Editing a nanobody against a YraN family protein

The surface this nanobody covers takes in a helical face, the edge of a neighbouring strand and the C-terminal tail of its target, a YraN family protein from Litorivivens sp. Every structure here is computed, and each change in binding reflects how a structure prediction model rates that variant's interface, with nothing measured.

Target sequence: MARKVRIISRNFRSRFGEIDLIGYHRQELVFFEVRFRRHQHYGGAAMSVDRRKQQRLLKTAQFYLTANPDAQTKPCRFDVLAITLDNSQLEYTWYKAAFTATDIYPDAF

Starting nanobody: EVQLVESGGGLVQPGGSLRLSCAASGGTIFGSRVGWFRQAPGKEREFVAAILLSFRYTAYADSVKGRFTISADNSKNTAYLQMNSLKPEDTAVYYCAKATIYNPADWGQGTLVTVSS

Co-folded model of the target and the binder:
Amino acid sequence: MARKVRIISRNFRSRFGEIDLIGYHRQELVFFEVRFRRHQHYGGAAMSVDRRKQQRLLKTAQFYLTANPDAQTKPCRFDVLAITLDNSQLEYTWYKAAFTATDIYPDAF
Amino acid sequence: EVQLVESGGGLVQPGGSLRLSCAASGGTIFGSRVGWFRQAPGKEREFVAAILLSFRYTAYADSVKGRFTISADNSKNTAYLQMNSLKPEDTAVYYCAKATIYNPADWGQGTLVTVSS
């Protein structure tokens, strides 16, 4: 793997939810959803984060940014990291920018 | 106490352009949703555009997609609405709003945009 992520927080919790990992990749602050799988599946729907989970992740990420002003200098994104344990070996699949909030709720105003 | 001041409204011909600004004071717009809403006489206030600054997520009402662009400059604590290809139907008072996950929105006083020949 050519580039590493510098992890800065693990299991960050808020009253809205939890973010598994937070780290820097190049010039971006990345919020990771980590998923463990017993067997390899083809991607698609199995890697989707449903809308409720997306909302909770977004609120928790915003809480993190409010509590950590030094993180405010870099653009942010959400990734999914799928980890499969197959024959006692860990396999990683990294889905960059796995979702974006497609709706910024007008009702949040 | 956060205060929002809109500017940049005025009279413009159909097909023209305007850029609205929303300057915030008393609090940062970082980590907030910042949005533009508009209200024409006799109508309910309607959503125009919003941005979530840290993620650079944007949303637009269908009636303005492709014509309007929302942006922000964190260093100036200011959000912008670039309005191109303006139509008479865009005539309204435009309001800036800022919301967090904890608080109701703060609203500006509005800036009038008139699109007329």

Numbering is sequential along each chain, with no antibody scheme. Edits are always in the nanobody, and target residues are labelled as such. The parent is the best design so far.

Design 1. We begin with L52S and F55I in CDR2 and A99W in CDR3. L52 touches target L58 and Q62, F55 nestles among target F31, L58, A61 and C76 to F78, and A99 meets target F109. The design scores far below the parent, with no reliable placement. Shrinking two hydrophobic side chains may empty space that needs filling, or tryptophan may crowd the tail.

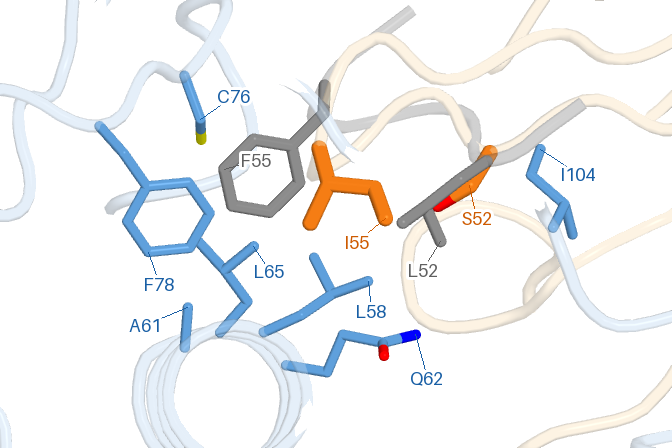
F55I and L52S on the parent's pose near target L58, Q62 and F78, with old side chains gray, new ones orange and target residues blue. Dashes in these pictures mark polar contacts in a single prediction; the text follows the consensus of the predictions, so the two can differ.

Design 2. Next come F30I, S54L and Y102F. F30 in CDR1 touches target Q72, S54 pairs backbone to backbone with target C76, and Y102 in CDR3 lies against target R15, F16 and F63. The combination is predicted to be severely damaging. Its position is uncertain; perhaps leucine disturbs the backbone pairing.

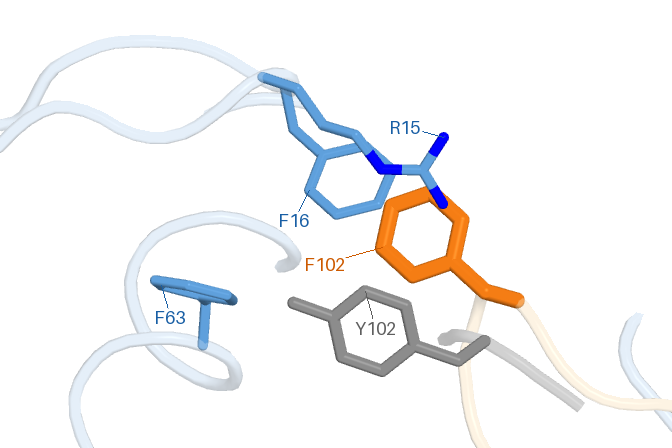
Y102F on the parent's pose, beside target R15, F16 and F63.

Design 3. G35M and A97W enlarge two small residues: G35 grazes target F109, and A97 rests against it. We expect a much weaker binder. No convincing complex forms, which suggests little spare room around that ring.

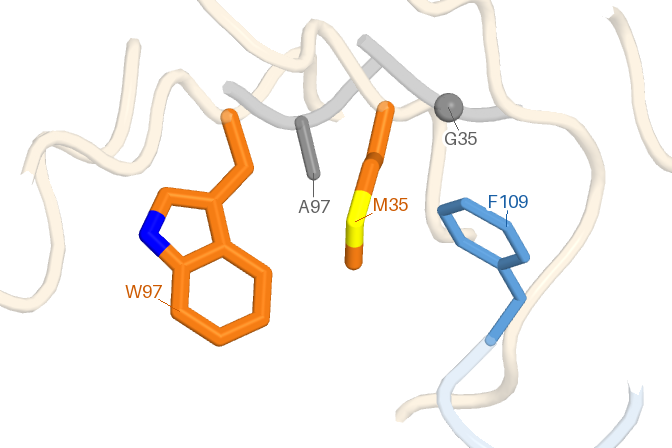
G35M and A97W beside target F109.

Design 4. Consider G31K, R33Y and Y57F. G31 and R33 in CDR1 hydrogen-bond to target Q62, R33 also touches the tail, and Y57 in CDR2 meets target T100 and A101. This scores far below the parent and lacks a dependable pose. Disrupting the bonds to target Q62 is one possible cause.

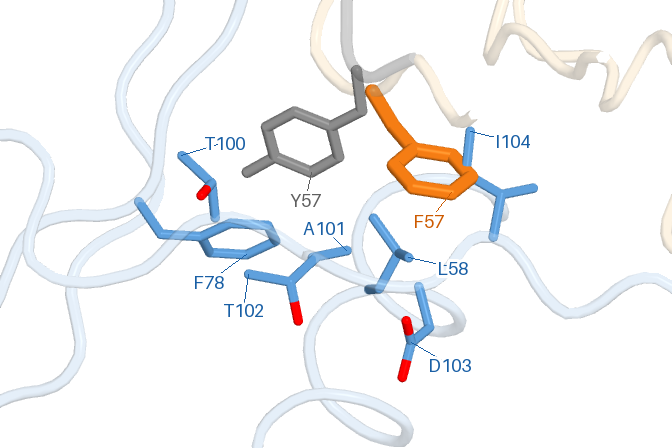
Y57F on the parent's pose, near target T100 and A101.

Design 5. F30Y and G31Q alter neighbours in CDR1, where F30 touches target Q72 and the G31 backbone bonds to target Q62. The pair is predicted to be advantageous and becomes the parent. Y30 extends to target T73 and K74, bonding to the latter's backbone. Q31 keeps the old bond, touches target L65 and bonds to the backbone of target Q72. These added polar contacts plausibly outweigh L52 losing target Q62.

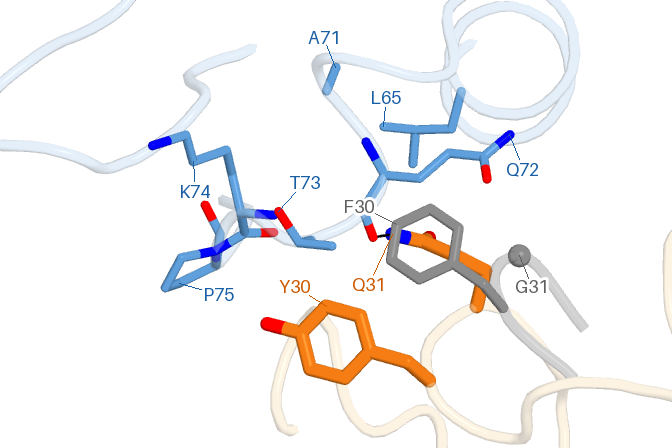
F30Y and G31Q with target L65 and Q72 to K74.

Design 6. Now take F55Y and Y57I. F55 sits among target F31, L58 and C76 to F78, while Y57 meets target T100 and A101. A much weaker binder is expected, and its placement is unresolved. A hydroxyl may sit poorly in F55's largely hydrophobic pocket, or isoleucine may replace a flat ring badly.

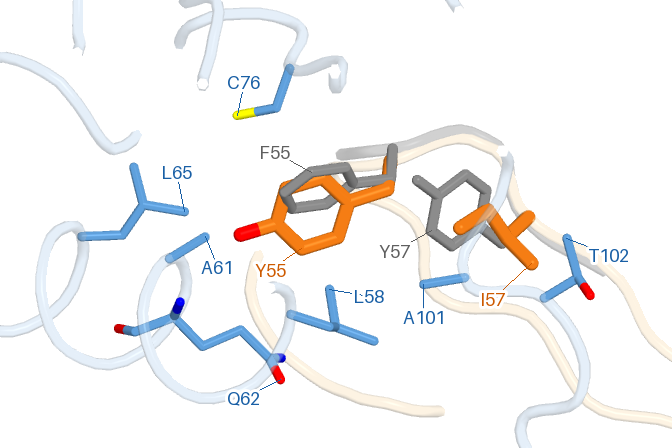
F55Y and Y57I on the parent's pose, near target L58, C76 and A101.

Design 7. L52M and A99K lengthen the residues touching target L58 and F109, respectively. The result scores below the parent. Both contacts survive, but Q31 and R33 lose their bonds to target Q72 and Q62, and Y30 loses packing against target K74. The cost may therefore be indirect, through a loosened CDR1.

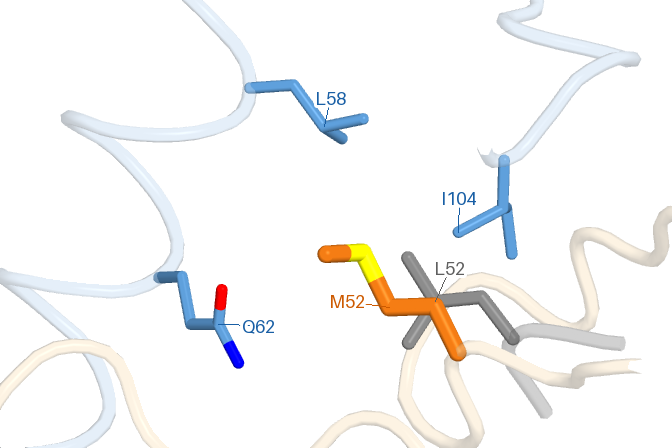
L52M near target L58, Q62 and I104.

Design 8. Here we have Y30I and V34I. Y30 lies along target Q72 to K74, and V34 only brushes target F109. The edits are predicted to be damaging. I30 retains just target Q72, I34 adds nothing, and Q31 loses its bond to target Q62. Isoleucine probably lacks tyrosine's reach and hydrogen bonding.

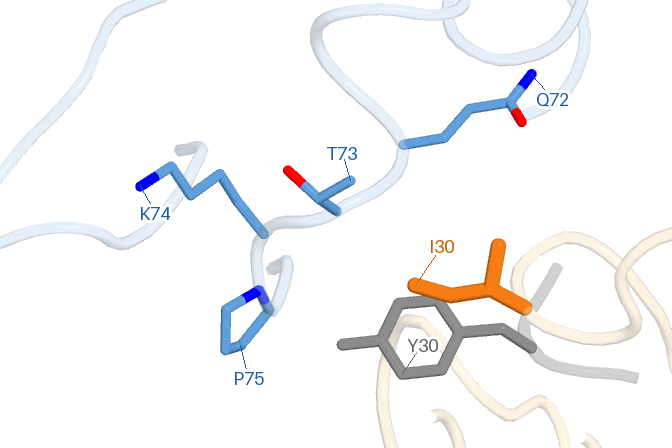
Y30I beside target Q72 to P75.

Design 9. Y30E and Y102K replace rings with charges. Y30 bonds to the backbone of target K74, and Y102 now touches target F63 and T66. The design falls far below the parent in score and cannot be placed reliably. Flexible, charged side chains may cover these surfaces poorly.

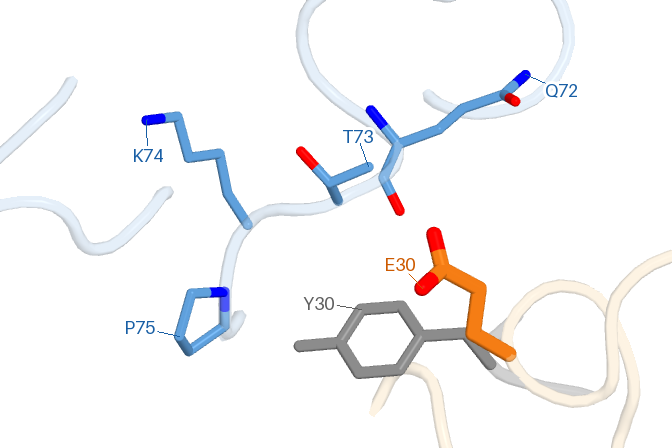
Y30E on the parent's pose, beside target Q72 to P75.

Design 10. S54T and F55P change the residue paired with target C76 and its neighbour in the pocket by target F78. The predicted damage is large, with no trustworthy pose. Proline removes the ring and restricts the backbone, which could upset both packing and pairing.

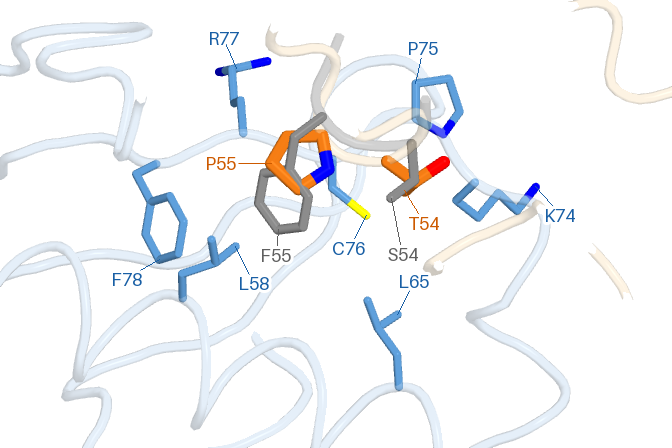
F55P and S54T on the parent's pose, near target L58, C76 and F78.

Design 11. L52M, L53W and R56K all lie in CDR2. L52 touches target L58, while L53 and R56 have no consistent partner. This is expected to be a stronger binder, and we carry it forward. The pose shifts: M52 meets target Y105, W53 covers target Q72, K74 and P75, and K56 forms a salt bridge with target E28. Y30 and Q31 trade some loop contacts for bonds to target L65 and T66. Engaging two idle positions likely helps, though no edit can be credited alone.

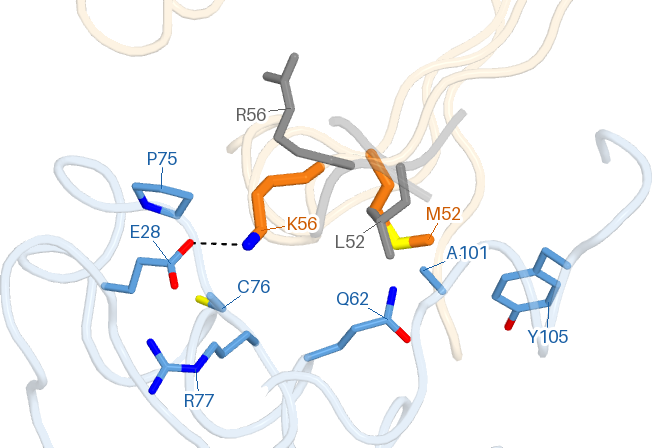
R56K and L52M with target E28, P75 and Y105.

Design 12. We turn to Y30I and W53L. Y30 now bonds to the backbone of target L65, and W53 spans target Q72, K74 and P75. The pair scores far below the parent. No clear pose emerges, perhaps because both rings flanking target Q72 are gone.

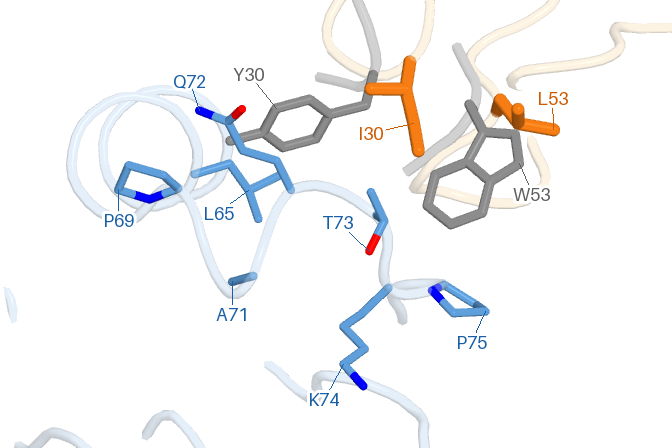
Y30I and W53L near target L65, Q72 and P75.

Design 13. R33V and A99W both face the tail, R33 touching target Y105 and F109, and A99 target F109. The prediction is a much weaker binder, without a settled position. Valine may be too short or tryptophan too broad.

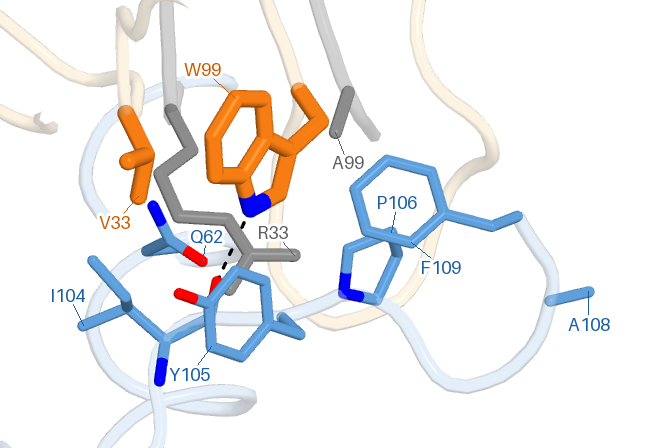
A99W and R33V near target Y105 and F109.

Design 14. W53Y, F55W and Y102F exchange aromatic rings. W53 covers the loop around target K74, F55 fills the pocket between target L65 and F78, and Y102 meets target R15, F16 and F63. The exchanges are predicted to be highly damaging and leave the pose uncertain. Ring size may matter as much as aromatic character.

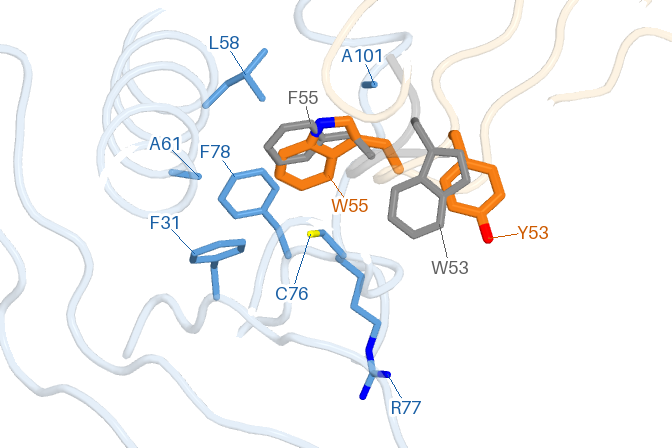
F55W and W53Y near target F31, L58 and F78.

Design 15. Next are V34Q and Y57H. V34 skims target F109, while Y57 now touches target A101, T102 and Y105 and bonds to the backbones of target Y105 and D107. This scores far below the parent, with no credible placement. Histidine may fall short of those bonds, or glutamine may unsettle the nanobody's core.

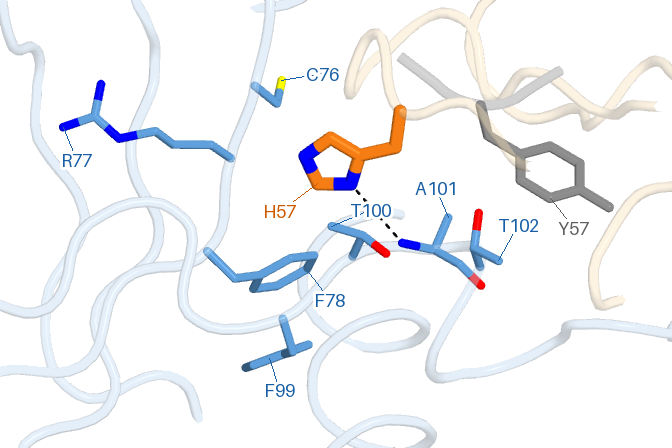
Y57H near target T100 to T102.

Design 16. Y30F and Y57F remove hydroxyls from residues bonded to the target's backbone, and F55L trims the ring beside target F78. We expect a far weaker binder. The complex is poorly defined, plausibly through lost hydrogen bonds and an underfilled pocket.

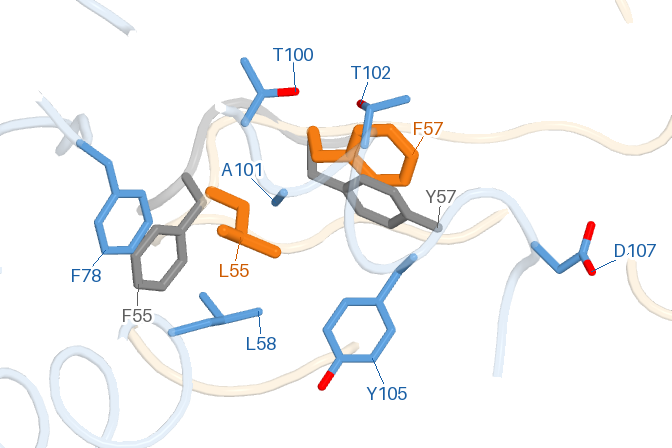
F55L and Y57F on the parent's pose, near target F78, Y105 and D107.

Design 17. A99K and P104G are in CDR3, where A99 touches target F109 and P104 has no lasting contact. The design scores above the parent and replaces it. K99 keeps the contact, G104 makes none, A59 gains target A108 and Y102 loses target F63. These contacts do not explain the gain. Since A99K also appears in the lower-scoring design 7, context or glycine's flexibility may matter.

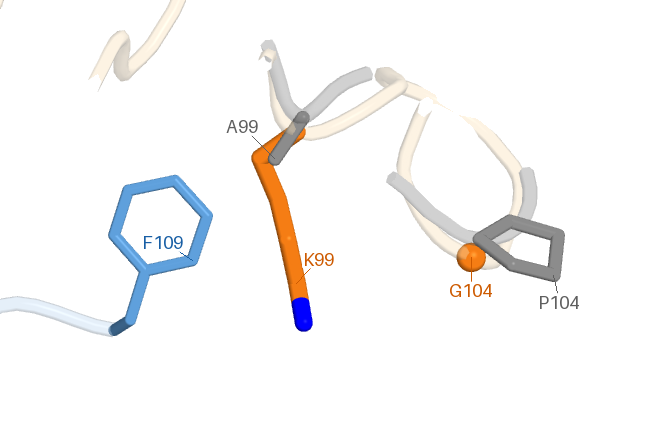
A99K and P104G with target F109.

Design 18. A50W and W53Y alter CDR2, where A50 touches target F109 and W53 covers target Q72, K74 and P75. The edits are predicted to be damaging. W50 adds target A101 and Y105, but Y53 has no stable partner and K56 loses target P75. Releasing that loop probably costs more than the new packing returns.

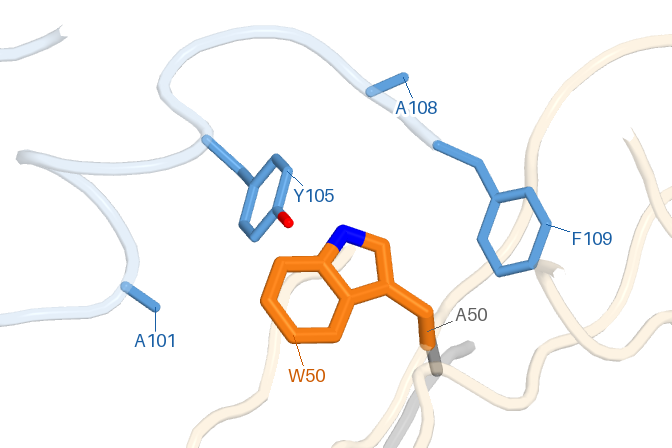
A50W with target A101, Y105 and F109.

The best overall is design 17, which carries F30Y, G31Q, L52M, L53W, R56K, A99K and P104G. It scores far above the start, and its interface is modelled with confidence.

Final nanobody: EVQLVESGGGLVQPGGSLRLSCAASGGTIYQSRVGWFRQAPGKEREFVAAIMWSFKYTAYADSVKGRFTISADNSKNTAYLQMNSLKPEDTAVYYCAKKTIYNGADWGQGTLVTVSS

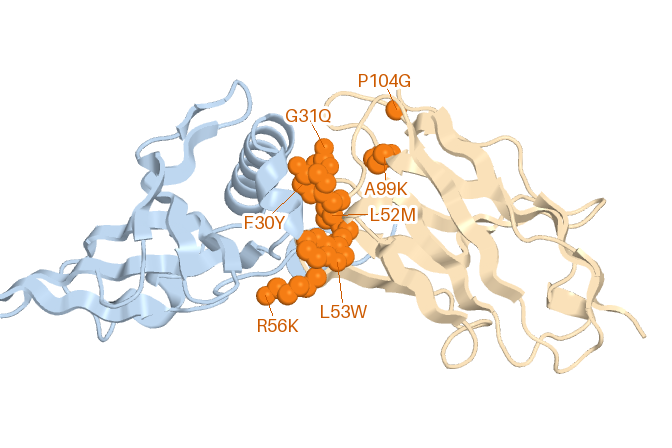
The final complex, with the target pale blue, the nanobody pale orange and changed side chains as orange spheres.

What does this target want? Because edits come in groups, each preference is an inference. The predictions favor a CDR2 anchor: a small S54 pairing with target C76, phenylalanine at 55 in the hydrophobic pocket, a broad tryptophan at 53 over target P75, lysine at 56 facing target E28, and tyrosine at 57 bonding to the tail. They also favor Y30 and Q31, which hydrogen-bond along the target's helix, and Y102 against target R15 and F16. Around target F109 they favor the framework's F37, with small A50 and A97 and alanine or slender lysine at 99. They argue against crowding that ring with tryptophan, replacing F55, or giving up the tyrosines at 30, 57 and 102.